The starting design is a 91-residue helical minibinder, modelled with its first two helices and the loop between them lying against single-stranded DNA-binding protein.

Target sequence: MMADLNRVTLLGRLGADPEIRSTQGGEKVATFRIATSEQWKDRDSGEKKERTEWHTVVAWGNLALIAEKWLAKGRRVYVEGPQRTRKWQDQAGHDRYSTEVVLSGFGSRLDVIDWPEGQGGGASRGQDEAYGGGNIPPGPSGGNFDDEIPF

Starting binder: GDEEYFGISREEAMRQIEELFGLVKDKAAENPEKLKFQIMTFMTQNAELAAENGKSLEELADAAVELFAEFYGLPEERLRKIAEESAKEYQ

Predicted complex (target, then binder):
Amino acid sequence: MMADLNRVTLLGRLGADPEIRSTQGGEKVATFRIATSEQWKDRDSGEKKERTEWHTVVAWGNLALIAEKWLAKGRRVYVEGPQRTRKWQDQAGHDRYSTEVVLSGFGSRLDVIDWPEGQGGGASRGQDEAYGGGNIPPGPSGGNFDDEIPF
Amino acid sequence: GDEEYFGISREEAMRQIEELFGLVKDKAAENPEKLKFQIMTFMTQNAELAAENGKSLEELADAAVELFAEFYGLPEERLRKIAEESAKEYQ
Repeated sequence: MMADLNRVTLLGRLGADPEIRSTQGGEKVATFRIATSEQWKDRDSGEKKERTEWHTVVAWGNLALIAEKWLAKGRRVYVEGPQRTRKWQDQAGHDRYSTEVVLSGFGSRLDVIDWPEGQGGGASRGQDEAYGGGNIPPGPSGGNFDDEIPF
Repeated sequence: GDEEYFGISREEAMRQIEELFGLVKDKAAENPEKLKFQIMTFMTQNAELAAENGKSLEELADAAVELFAEFYGLPEERLRKIAEESAKEYQ
């Protein structure tokens, strides 16, 4: 039977350094968030408008090691991988859901797109401070949860 | 196809590089840090396959030099210095 297709492609900038964790089985997991922005001119008012979306990305194993070494706040990256929604419980026992783009194994892609050419890369404050300030739910590497939650 | 490099053919390895890094292939490719990142990423993603096929990290690095030199149209000697530096840091 042919498999379905589940693939998300993102090109954007990290809002903070990746968070690195190990599962109980010892596998490395890197969690980071990518901001993607679009701008347009409002047809009615003529003013520039901007919309920023935040995406949680979870890299496993070898790609987690690459993320740890090479990704940092403000870095522009390209990622490609399946989207998954993970259930977890907060400290109060309430069910929480996190939708994540997962990078693992063959078919997953991670590339760094911009490289510093004068030390001023990716310093857009709007992406970093307006939208990335702690409002994004924790990834699977949060101290109270890890990916060894049974599925 | 070609003989197996480290568990895949040369053509398959080049396709992997195109899929990973071909989207934004530009003059920044001459940046040594970008080349180091890409070589290390390639080696990291293929290290298990290489080991399963009896190839050392040094042999994988040699393959990376050849492939990235062709991919970017750069001299292998330039890439070899980067790969050697990367291999020391990888270990």

From binder helix 1, E19 and L20 meet target R109, and F21 rests on target D111. The loop sets L23 against target Y78 and V24 against target I113. Helix 2 runs from K34, beside target W115, to T44 and Q45, by target N62 and L63, placing F37 among target I66, W70, D111, V112 and W115. On helix 4, E89 forms a salt bridge with target K69. All structures and outcomes here come from computed predictions of the interface, not from measurements of affinity.

The first candidate, K34→F, is predicted to bind far worse than the start. The lysine lies against target W115, and with phenylalanine the binder has no reliable placement. An aromatic ring apparently cannot replace a flexible, positively charged side chain here.

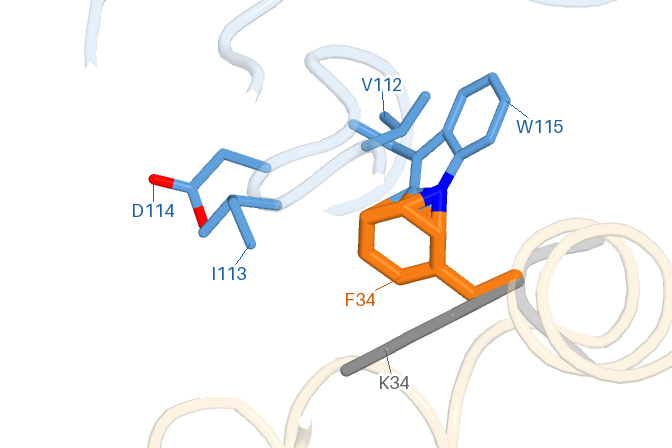
K34→F beside target I113, D114 and W115, with the old side chain in gray, the new one in orange and target residues in blue. These views use one predicted model apiece and draw its polar contacts as dashes; some don't hold up in repeat predictions, and the text doesn't count them.

With V24→F, predicted binding improves, and this design becomes the incumbent, the best so far and the base for further mutations. Valine reaches only target I113 from the loop, whereas phenylalanine also covers L11 and Y78. The larger ring probably suits the breadth of this hydrophobic patch.

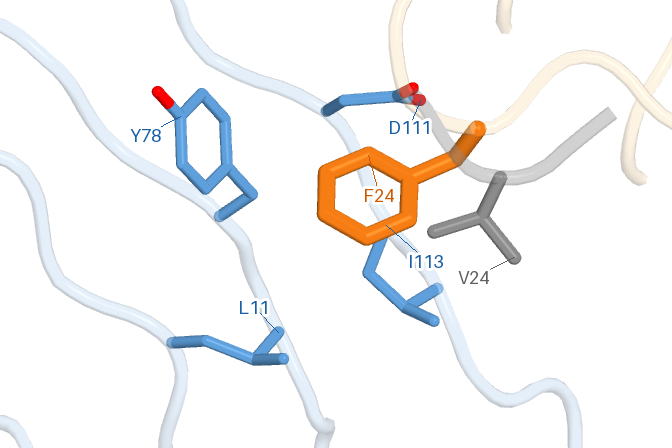
V24→F with target L11, Y78, D111 and I113.

K36→N leaves predicted binding about the same and is not kept. Either side chain leans on target W70 from helix 2, so this contact does not seem to need the charge.

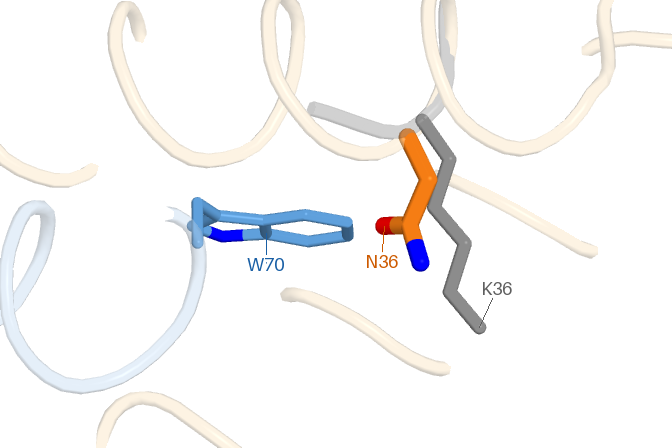
K36→N next to target W70.

L20→Y is predicted to bind better and joins F24 in the incumbent. By this point the helix 1 leucine only grazes target S108 and D111. Tyrosine lies against target R109 and L110 and hydrogen-bonds to the L110 backbone, while binder N31 gains contact with target W115. A ring with a polar tip plausibly suits a strand that offers both packing surface and a free backbone group.

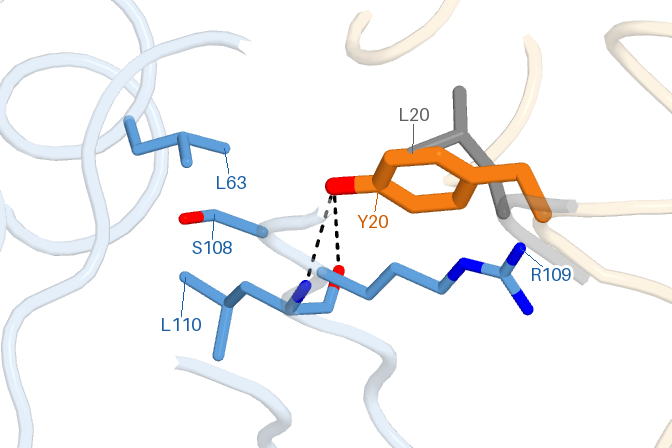
L20→Y with target L63, S108, R109 and L110.

E48→L makes no appreciable difference to the prediction, and the incumbent stands. Neither residue at this helix 2 position keeps a consistent contact with the target.

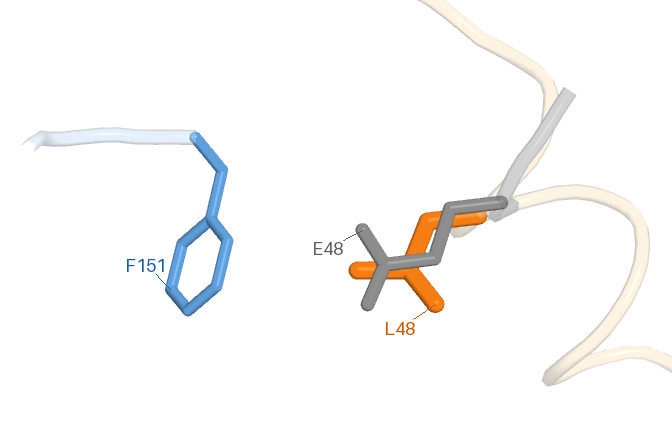
E48→L, shown with target F151.

The candidate combining F37→Y, T44→H and E89→D is predicted to bind worse. Y37 keeps the phenylalanine's neighbours and adds hydrogen bonds to the backbone of target L110 and V112, and H44 preserves the threonine's contacts. The shorter D89, however, gives up the salt bridge to target K69, and binder T41 leaves target I66. Those losses may outweigh the new bonds, though no single mutation can be blamed.

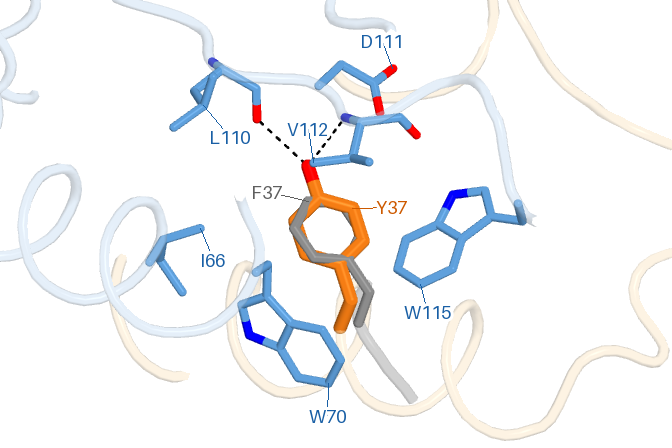
F37→Y among target I66, W70, L110, V112 and W115.

Together, L23→P, K34→F and Q45→G make predicted binding far worse. In the incumbent, L23 touches target Y78, K34 touches target W115, and Q45 only brushes the target helix; the variant cannot be placed with confidence. Proline restricts a loop and glycine can loosen a helix, but K34→F was already damaging alone and may be explanation enough.

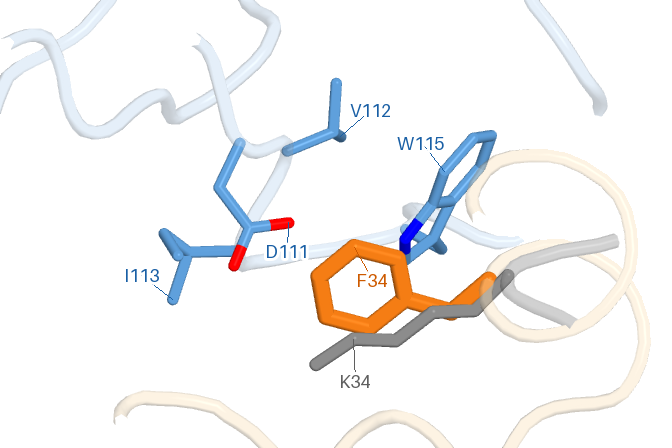
K34→F near target V112, I113 and W115, with the variant laid onto the earlier design's pose.

K34→D is also expected to bind far worse. No dependable pose remains to compare with the lysine's contact on target W115. Aspartate shortens the side chain and reverses its charge, and either could matter.

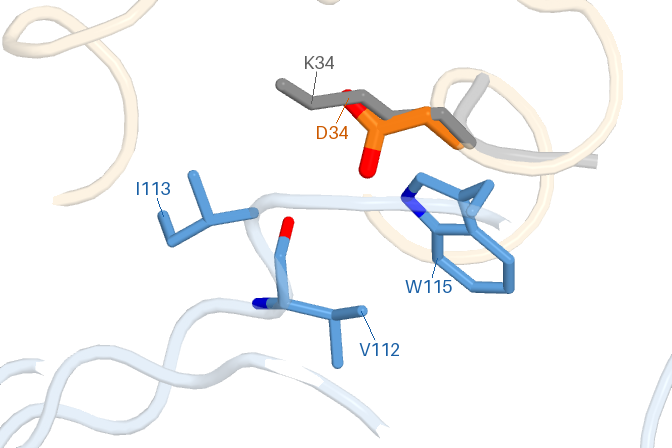
K34→D near target V112, I113 and W115, with the variant superposed on the earlier design's pose.

For K34→E, the prediction is again far worse binding, with the pose unresolved. Glutamate restores some length to no avail. Since neutral phenylalanine fares badly too, my inference is that the site favors lysine's slender stem and positive tip, which would suit the ring of target W115 and its acidic neighbours.

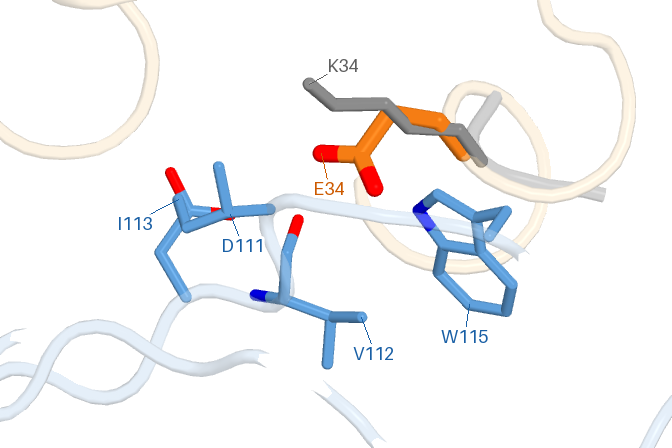
K34→E near target D111, I113 and W115, with the variant placed on the earlier design's pose.

F21→Y weakens predicted binding. The ring still sits on target D111, but binder Y20 loses both its packing and its hydrogen bond with target L110, and binder N31 parts from target W115. Accommodating the extra hydroxyl seems to shift the binder at the expense of other contacts.

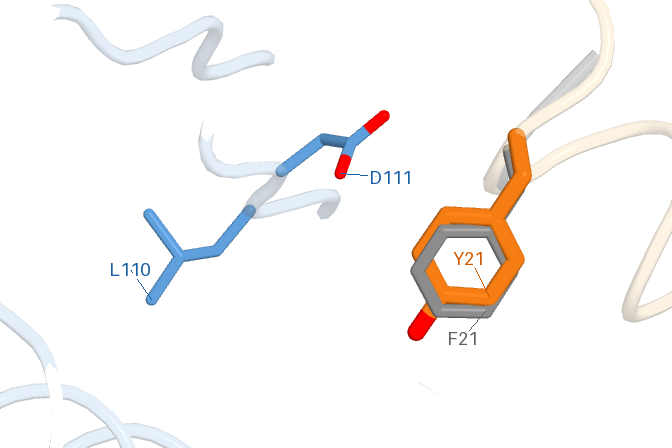
F21→Y with target L110 and D111, the old binder laid onto the new pose.

The F37→I candidate is predicted to bind far worse. Phenylalanine spans from I66 and W70 on the target helix to D111, V112 and W115, and with isoleucine no convincing complex emerges. Hydrophobicity alone appears insufficient, perhaps because a shorter, branched side chain cannot bridge that distance.

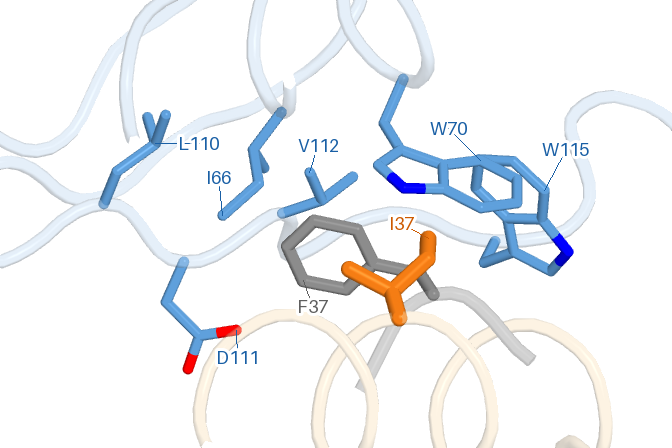
F37→I among target I66, W70, D111, V112 and W115.

Combining F21→S, F24→Y and M40→S brings a large drop in predicted binding. S21 no longer holds target D111, Y24 keeps target I113 but loses L11 and Y78, and S40 keeps target W70 but loses K69. Trimming two large nonpolar side chains to serine is a plausible cause, although the three effects are not separated.

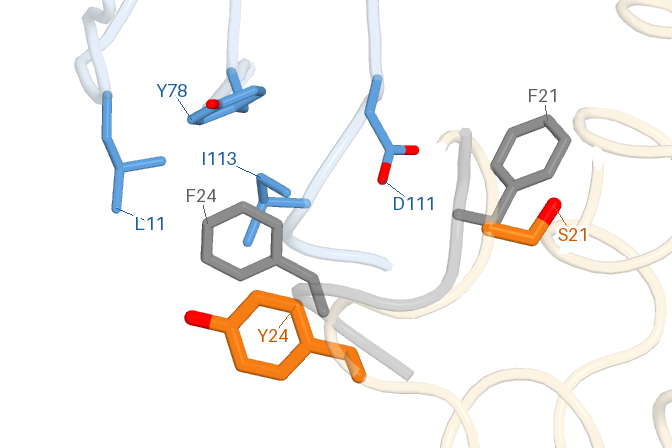
F24→Y and F21→S with target L11, Y78, D111 and I113.

A candidate carrying F21→M, K34→M and E89→R is predicted to bind far worse. The original residues meet target D111, W115 and K69, respectively, and the variant has no trustworthy pose. Methionine lacks the charge of K34, and arginine would face K69 with a like charge, but any of the mutations could contribute.

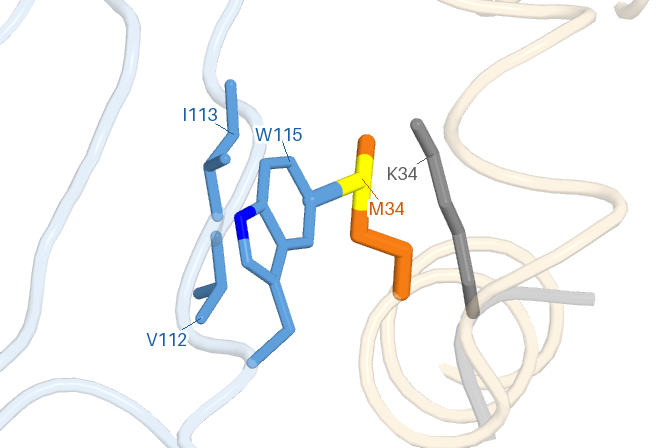
K34→M beside target V112, I113 and W115.

With T41→E, the design is expected to bind worse. Glutamate still touches target I66, as threonine does, yet binder Y20 loses its hydrogen bond and packing with target L110. A longer, charged side chain beside this nonpolar surface may disturb how Y20 is seated.

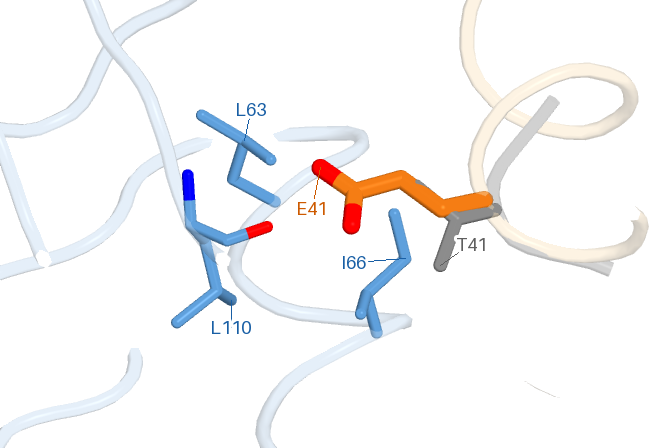
T41→E with target L63, I66 and L110.

F24→Y, R78→K and Y90→L together improve predicted binding, and all three pass into the incumbent. Y24 covers target L11, Y78 and I113 just as phenylalanine does, and binder A28 gains contact with target W115. Positions 78 and 90, on helix 4, have no stable target contact before or after. The contacts do not reveal which mutation helps, but tyrosine is evidently tolerated at 24, which points toward the serines in the earlier Y24 candidate.

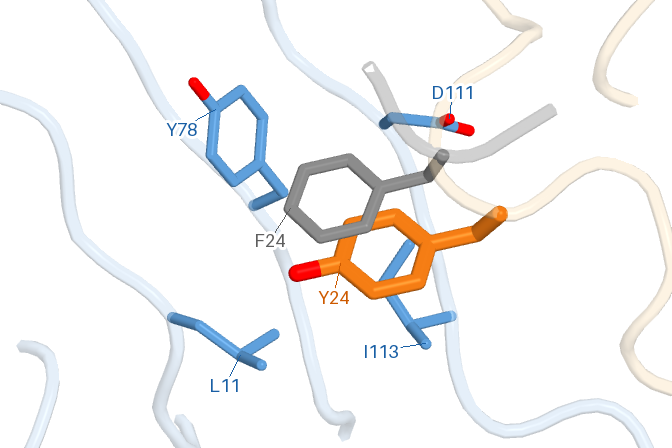
F24→Y with target L11, Y78, D111 and I113.

Introducing E19→Q, Y24→L and F37→I gives far worse predicted binding. The incumbent has a backbone hydrogen bond between E19 and target R109, plus broad contacts through both rings, while the variant's placement is uncertain. F37→I alone could account for this, so little can be concluded about the other two.

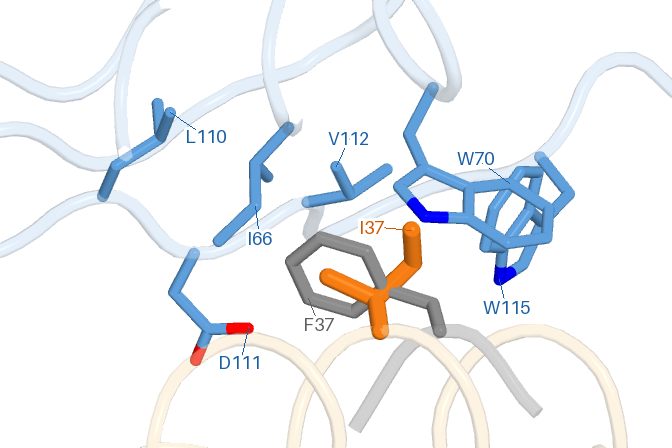
F37→I with target I66, W70, L110, V112 and W115.

The best design overall carries L20→Y, V24→Y, R78→K and Y90→L. Its interface is confidently modelled, and it is predicted to bind far better than the start.

Final binder: GDEEYFGISREEAMRQIEEYFGLYKDKAAENPEKLKFQIMTFMTQNAELAAENGKSLEELADAAVELFAEFYGLPEEKLRKIAEESAKELQ

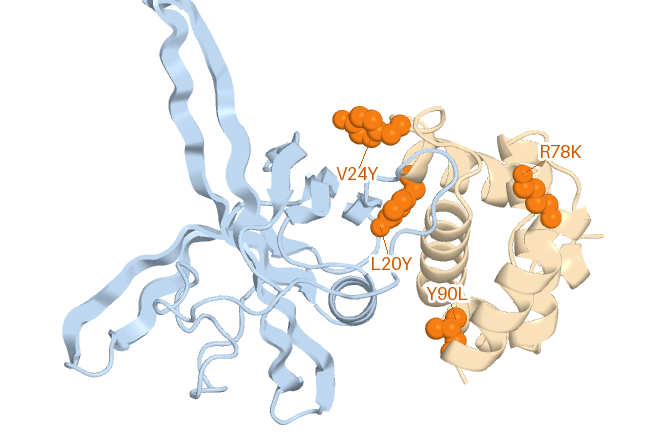
The whole final complex, with the target in pale blue, the binder in pale orange and side chains that differ from the start as orange spheres.

Against this target, the predictions favor aromatic side chains matched to each patch. Binder position 37 suits phenylalanine, bridging target I66 and W70 to V112 and W115. Position 24 suits phenylalanine or tyrosine, spread over target L11, Y78 and I113. Position 20 benefits from tyrosine, which can hydrogen-bond to the backbone of target L110, while position 21 does best with plain phenylalanine on target D111. Among charged residues, lysine at 34 beside target W115 is strongly preferred. Glutamate at 89 opposite target K69 also looks worth keeping, though it was only changed alongside other mutations.

The predictions disfavor acidic residues or phenylalanine at binder position 34, isoleucine at 37, tyrosine at 21 and glutamate at 41, and probably the paired shrinking of 21 and 40 to serine. Positions 36 and 48 each accept the substitution tried. A mutation can keep its own contact and still cost those of its neighbours, so the favored designs are those that keep Y20 seated on the target strand while F37 and K34 stay against target W115.